Mutations in a nanobody designed against a cupin domain-containing protein

Target, a cupin domain-containing protein from Pseudomonadota: MERSDLIFTDDARVAIITMSAGEESPWHHHTHVAKNIVCLSGNIVLQYGLQKTRVSLSPGQIHPIPPRVIHKLINSEKEPSSYLLIQKGSYDFVPSD

Starting nanobody, numbered sequentially along the chain: QVQLQESGGGLVQAGGSLRLSCAASRSISDLNSMNWYRQPPGMQRELVATIKKSGRIDYADSVKGRFTISRDRARNTVYLQMNSLKPEDTGVYYCNAMDGSSRYAEGDNYWGQGTQVTVSS

Predicted starting complex, target first:
Amino acid sequence: MERSDLIFTDDARVAIITMSAGEESPWHHHTHVAKNIVCLSGNIVLQYGLQKTRVSLSPGQIHPIPPRVIHKLINSEKEPSSYLLIQKGSYDFVPSD
Amino acid sequence: QVQLQESGGGLVQAGGSLRLSCAASRSISDLNSMNWYRQPPGMQRELVATIKKSGRIDYADSVKGRFTISRDRARNTVYLQMNSLKPEDTGVYYCNAMDGSSRYAEGDNYWGQGTQVTVSS
């Protein structure tokens, strides 16, 4: 996946993320970051929480991910998908597997 | 790539102190953050302390006032001074570095192998 940063500070990150066809993020969480995902093109699947709730985002749709909530992003399309990543808080990355 | 090596773990009685060290294989001045995590038995890894490139420091609420993170840029080393240790502080302590740049959405994320800290009653 490709990242294009728009804002990158100690307390905020705003970036455009492009996921290749079939690409998945690992399961992970952030300790302090409140995260928002806005689909820009294609389709982005979000799985989150202990129940692994599955939500599909079409372009223009937004979904929050609170701190400490495990989640995974998936592009299940045969074409690239993109989303706007908005992170507020002191950034970290904690893999679950 | 960044290689990280922790040291200073061990067995200590409650109320005691330990100082953990994390040596990095390259300059830590360029890293977005250096962090300490711990993994208690049977639980997920949790953030304990962070020091940002800017010098900003944050602690988990459970360790505030007892733990101090610091760095020595000349030695490429980050420390965790742990005072007034409690049995619930028991776990594997990991050093972590975030490099901010990357082809990945979350950036490059480097982990040490961990050092065991055991606090007995």

All structures and binding outcomes described here came from computational prediction, and none was measured.

1. S54P, in CDR2, gave a poorer predicted binder than the starting design, which was the incumbent, or best design so far. The binder's S54 had hydrogen-bonded to target D10, and the mutant could not be placed reliably on the target. Proline has neither a hydroxyl nor a backbone NH to offer a carboxylate, so losing this bond may have loosened CDR2.

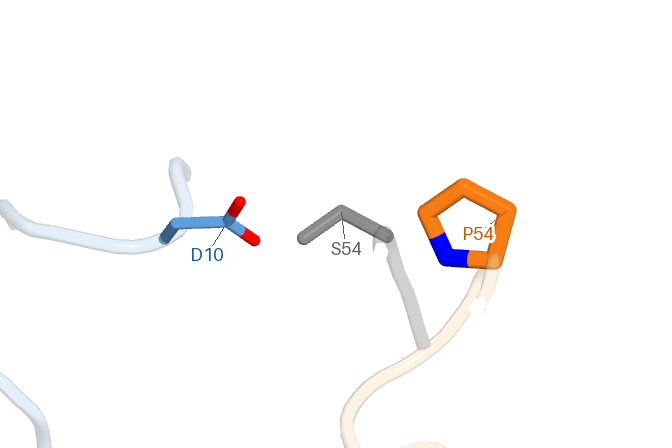
S54P beside target D10, with the old side chain in gray, the new one in orange and target residues in blue. Each close-up shows one of several predicted models, with close polar atoms joined by dashes; the text goes by what most predictions agree on, which may be fewer bonds.

2. T50S left predicted binding about the same. T50, in CDR2, had only grazed target S90, and serine made no lasting contact. The binder's framework residue Y37 also stopped packing against target D92. The threonine methyl group seemed to contribute little, and the incumbent was kept.

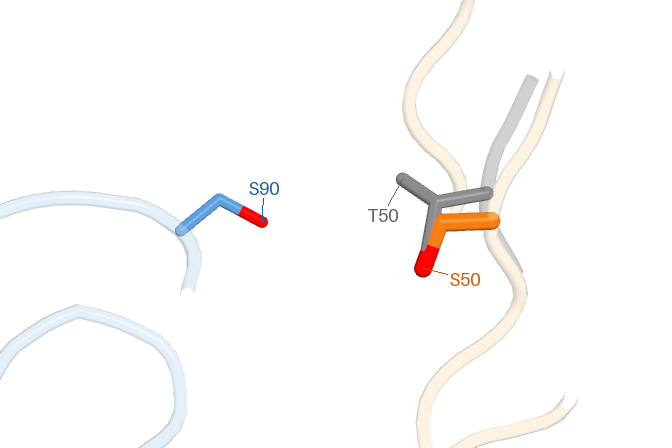
T50S and target S90.

3. T50K with S101G was computed to be unfavorable. T50 had brushed target S90, and S101, in CDR3, had brushed target R3, so neither had much contact to lose, yet the mutant's binding position was uncertain. A long, charged lysine may have fitted badly where threonine and serine were both accepted, although the glycine could also have been responsible.

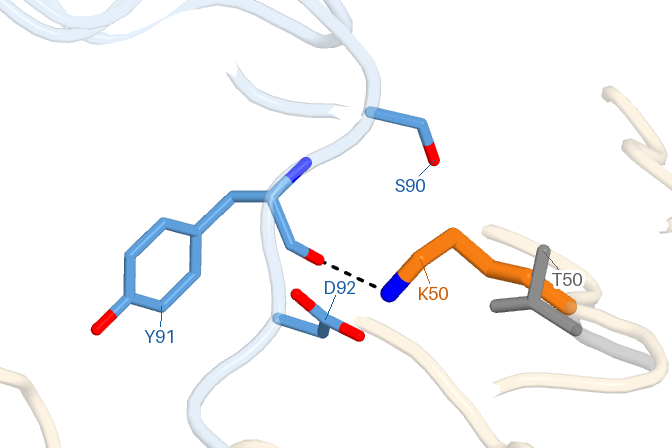
T50K with target S90, Y91 and D92.

4. Y104D and A105K, both in CDR3, were together computed to be roughly neutral. Y104 and A105 had each hydrogen-bonded through the backbone to target R3, and A105 had packed against target M1 and I17. In the mutant, D104 had no persistent contact and K105 only skimmed M1 and R3, while the binder's E106 gained a backbone hydrogen bond to target R13. That bond may have offset the losses, but the pair was not adopted.

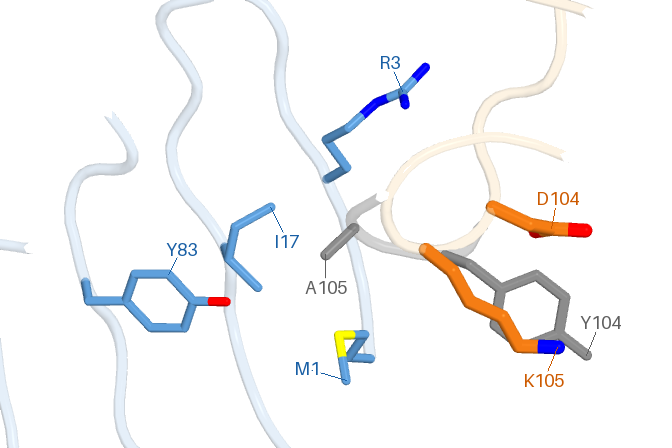
Y104D and A105K with target M1, R3, I17 and Y83.

5. K52I with D58E, both in CDR2, made a poorer predicted binder. K52 had lain against target D10 and hydrogen-bonded to target S90 and the backbone of target Y91, whereas D58 had scarcely reached S90. No dependable complex emerged for the mutant. Isoleucine lacks both the reach of lysine and its hydrogen-bonding amine, making K52I the likelier cause, though it was not tested alone.

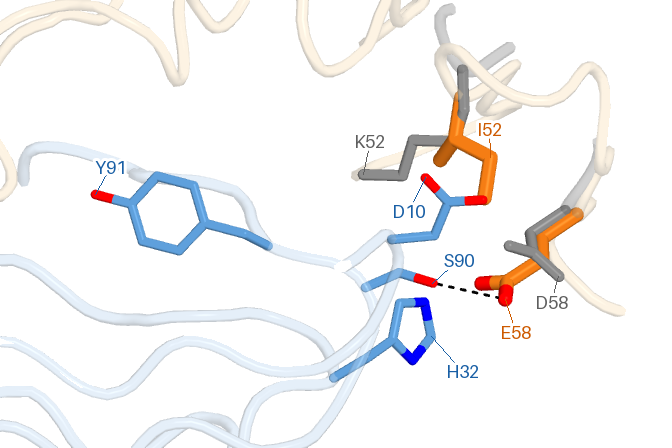
K52I and D58E with target D10, H32, S90 and Y91.

6. R103L made no appreciable difference to predicted binding. This CDR3 arginine had been in only glancing contact with target M1, E2 and R3, and the leucine formed a backbone-to-backbone hydrogen bond with R3. Such a bond needs no particular side chain, which may explain why the charge was dispensable here. The incumbent stood.

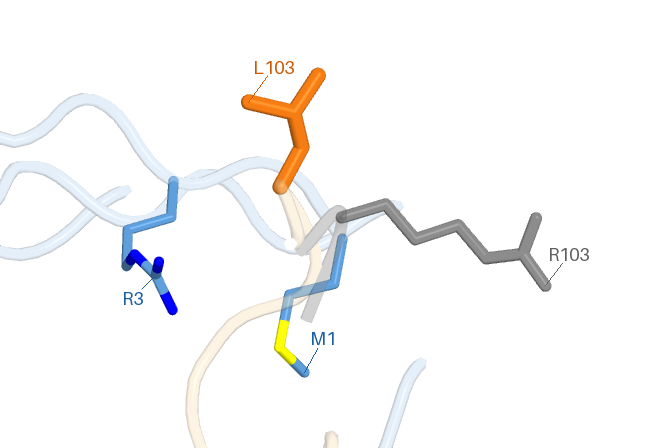
R103L with target M1 and R3.

7. R56P, in CDR2, was computed to be unfavorable. R56 had formed a salt bridge with target D11, and the proline mutant found no well-defined place on the target. Proline removes the charge but also constrains the backbone and eliminates its NH, so the result did not show that the salt bridge itself was needed. Distortion of the loop was at least as plausible.

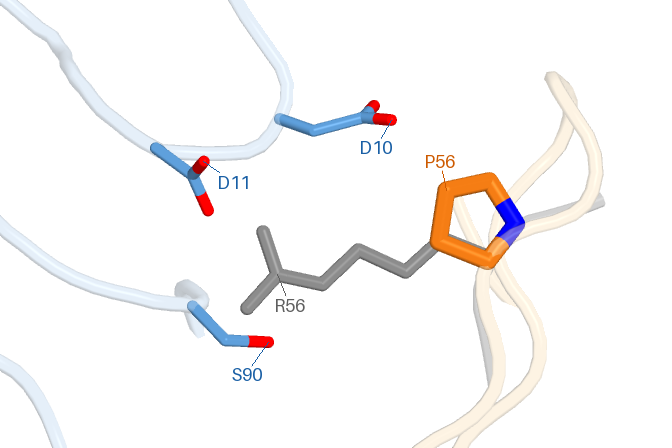
R56P laid onto the earlier design's pose, with target D10, D11 and S90.

8. S102G with Y104G produced a better predicted binder, which became the incumbent. In CDR3, S102 had made only slight contact with target R3, but G102 hydrogen-bonded to it through the backbone. G104 kept the backbone bond to R3 that tyrosine had made, and the binder's E106 gained packing against target H28. Glycine allows backbone angles that other residues resist, and the pair may have let the loop wrap more closely around R3.

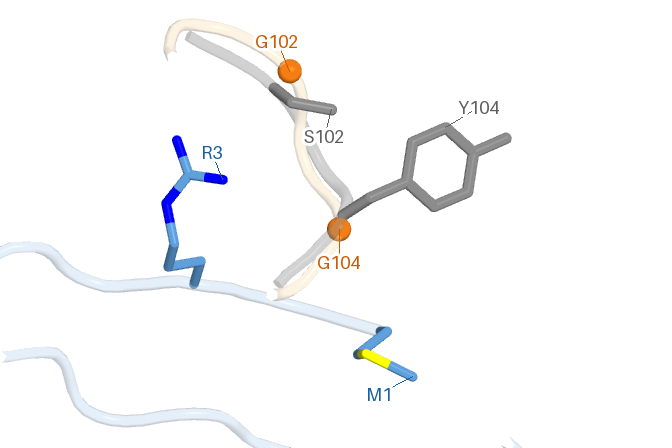
S102G and Y104G with target M1 and R3.

9. S54M with G104I was computed to be strongly unfavorable. In the incumbent, S54 had hydrogen-bonded to target D10, and the G104 backbone to target R3. The mutant had no trustworthy binding position. Methionine cannot replace a hydroxyl beside an aspartate, and isoleucine, which branches close to the backbone, may have restricted CDR3 in a way the earlier tyrosine had not. Either mutation could have done the damage.

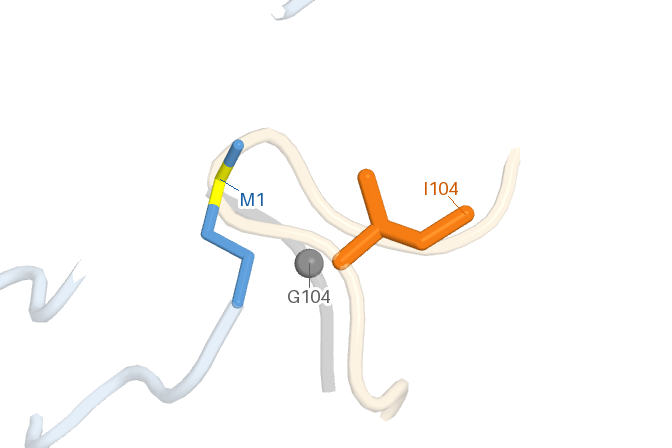
G104I and target M1.

10. R103I with G104P gave a poorer predicted binder. In the incumbent, R103 had a salt bridge to target E2, and both positions had backbone hydrogen bonds to target R3. The binder shifted, with I103 resting against target M1, R3, I17 and L85, P104 against target P26, H28 and F93, and M98 reaching F93 as well. Three other binder contacts disappeared: the G102 bond to R3, A105 packing on I17 and an E106 hydrogen bond to H28. The new nonpolar packing apparently did not repay the lost polar bonds.

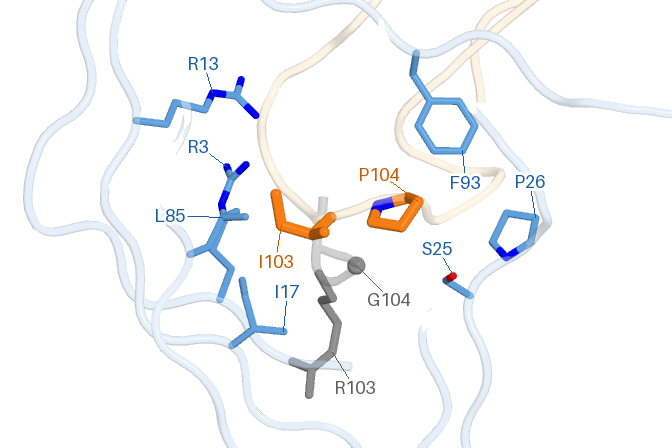
R103I and G104P, with the old binder laid onto the new pose, among target R3, R13, I17, S25, P26, L85 and F93.

11. R56K with A105G was a much poorer predicted binder. R56 had paired with target D11, while A105 had packed against target I17 and made a backbone hydrogen bond to target R13. The prediction did not settle on a complex. Lysine preserves the positive charge, so suspicion fell more on A105G, which removed a packing methyl group and added flexibility to an already glycine-rich loop. The two effects were not separated.

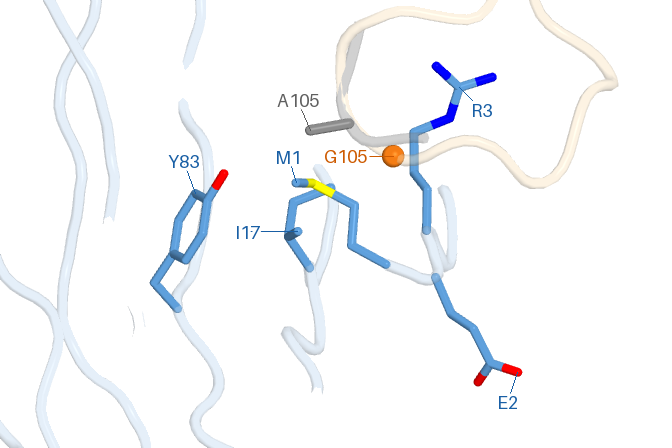
A105G with target M1, E2, R3, I17 and Y83.

12. R56F with G107D was computed to be strongly favorable and replaced the incumbent. In CDR2, F56 gave up the salt bridge to target D11 and only brushed target D10 and S90. In CDR3, where G107 had hardly met target R3, D107 formed a salt bridge with target R13, packed against target Y91 and hydrogen-bonded to Y91 through the backbone. The binder's M98 gained packing on target D92 and F93, while Y37 lost its packing on D92 and E106 its backbone bond to Y91. The contacts suggested that pairing an aspartate with R13 drove the gain, although neither mutation was made alone.

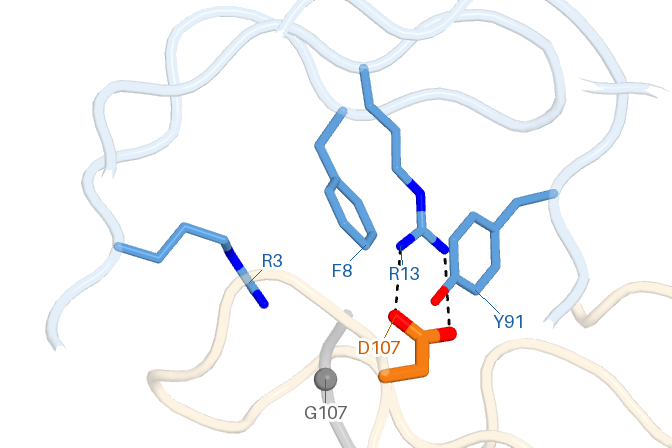
G107D with target R3, F8, R13 and Y91.

13. D107N with N109G, both in CDR3, gave a far poorer predicted binder. N107 lost the aspartate's contacts with target R13 and Y91 and lay against target F93 instead, while G109 lost the packing N109 had made on F93. Elsewhere in the binder, G102 and R103 lost their backbone bonds to target R3, and M98 left F93. New contacts from Y37 to target D92 and from A105 to target M1 and R3 did not compensate. Asparagine is close to aspartate in shape but neutral, so the result was consistent with a need for charge at 107, though N109G may have contributed.

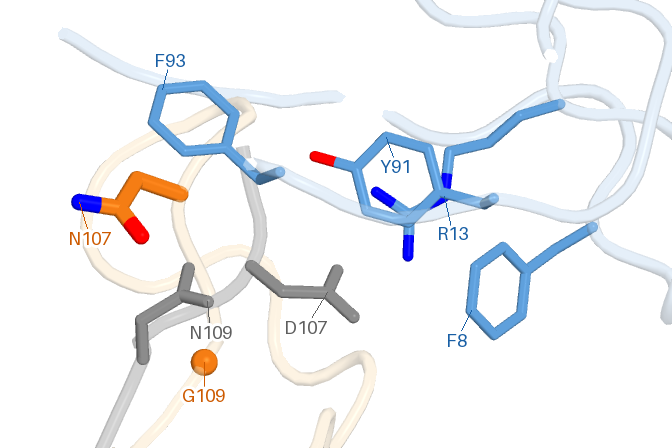
D107N and N109G with target F8, R13, Y91 and F93.

14. M98L, at the base of CDR3, was computed to be favorable and was carried into the new incumbent. Methionine had packed against target Y91, D92 and F93, and leucine kept only Y91 and D92. The contacts therefore did not explain the improvement. One possibility is that leucine, being less flexible, filled this space with less loss of freedom.

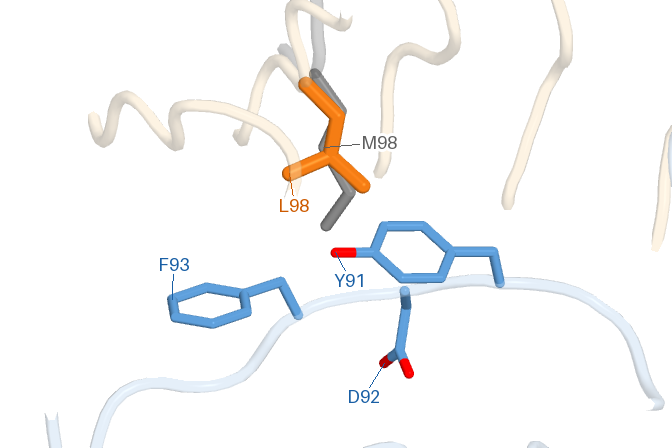
M98L with target Y91, D92 and F93.

15. L98Y with E106T was computed to be highly unfavorable. L98 had packed against target Y91 and D92. E106, in CDR3, had made a salt bridge with target K35, hydrogen-bonded to Y91 and packed against target H28 and F93. The mutant's placement was unreliable. Threonine is neutral and probably too short to keep that network, and tyrosine may also have been too bulky for a site that suited methionine and leucine.

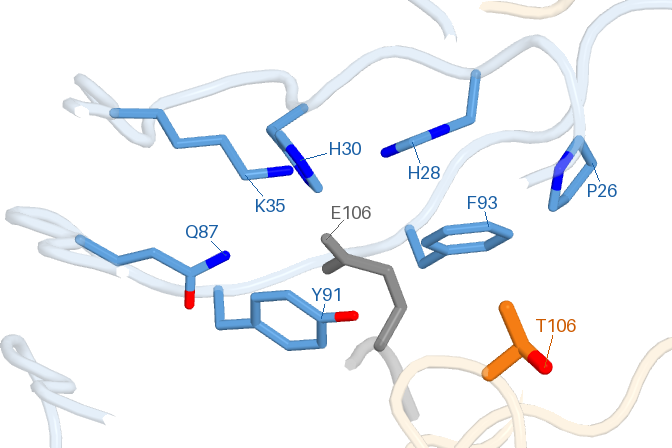
E106T with target P26, H28, H30, K35, Q87, Y91 and F93.

16. R103V with E106L likewise made a much poorer predicted binder. R103 had shared a backbone-to-backbone hydrogen bond with target R3, and E106 had engaged target H28, K35, Y91 and F93. No convincing complex was found. Leucine can pack against rings but cannot pair with K35 or hydrogen-bond to Y91 through its side chain. Both mutants lacking E106 fared badly, which implicated its carboxylate, but each carried a second mutation, and the branched valine may have disturbed the backbone at 103.

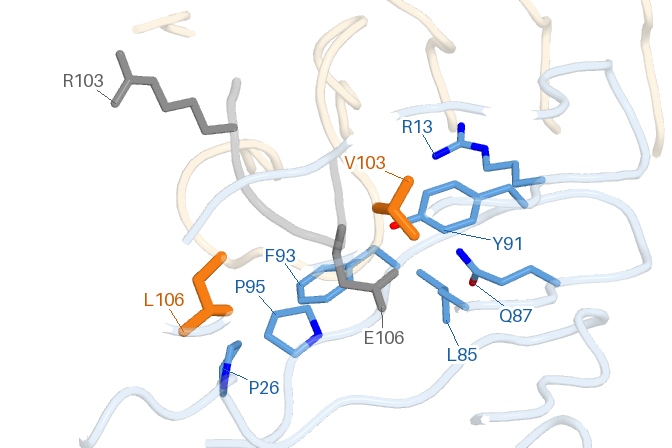
R103V and E106L laid onto the earlier design's pose, with target R13, P26, L85, Q87, Y91, F93 and P95.

17. S54Q was computed to be unfavorable. The hydrogen bond from S54 to target D10 gave way to a marginal contact. Glutamine can donate hydrogen bonds, but its amide sits farther from the backbone than the serine hydroxyl. Together with the proline and methionine mutants, this suggested that the position needed a short donor and that polarity alone was insufficient.

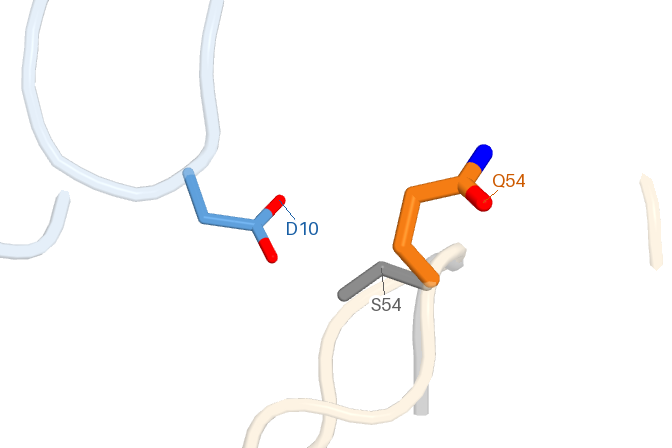
S54Q and target D10.

18. G102S, which restored the starting residue, gave a poorer predicted binder. The backbone hydrogen bond from G102 to target R3 was lost, and serine was left with only a faint contact. This single reversion showed that the glycine mattered in its own right in the incumbent, probably by permitting the backbone shape needed for that bond.

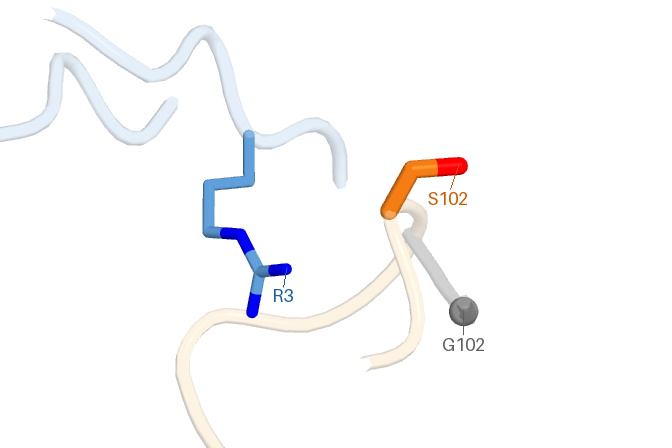
G102S and target R3.

The best design overall was mutant 14, carrying R56F, M98L, S102G, Y104G and G107D. It was a far better predicted binder than the start, and its interface was modelled with confidence.

Final sequence: QVQLQESGGGLVQAGGSLRLSCAASRSISDLNSMNWYRQPPGMQRELVATIKKSGFIDYADSVKGRFTISRDRARNTVYLQMNSLKPEDTGVYYCNALDGSGRGAEDDNYWGQGTQVTVSS

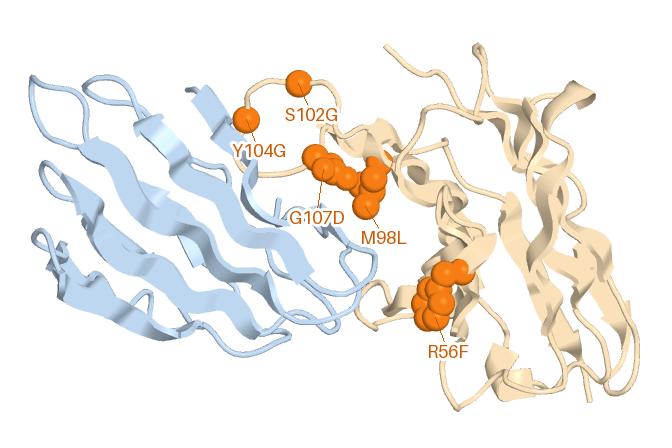
The final complex, with the target in pale blue, the binder in pale orange and side chains that differ from the start as orange spheres.

The predictions favored a CDR3 that met target R3 with its backbone, through G100, G102, R103 and G104. Glycine was preferred to serine at 102, while the side chain at 103 seemed less important, since leucine was tolerated in the starting design. They also favored two acidic residues, E106 facing target K35 and Y91, and D107 facing target R13. The case for both rested on contacts and double mutants.

Around these, the favored design packed leucine at 98 against target Y91 and D92, A105 against I17, N109 against F93 and CDR1 residue N32 against F8. In CDR2, the predictions favored a short hydroxyl at 54 for target D10 and a long donor, K52, for target S90 and the Y91 backbone. The salt bridge from 56 to target D11 was dispensable, at least alongside G107D. The framework also contributed, with Y37 on target D92 and V94, L47 on T31 and W111 on P95, although these residues were never varied.

The predictions argued against proline at 54 or 56, longer side chains at 54, and neutral replacements at 106 or 107. With less certainty, because the mutations came in pairs, they disfavored lysine at 50, isoleucine at 52, tyrosine at 98, glycine at 105 or 109, and valine, isoleucine or proline in the stretch at 103 and 104 that bonded to target R3.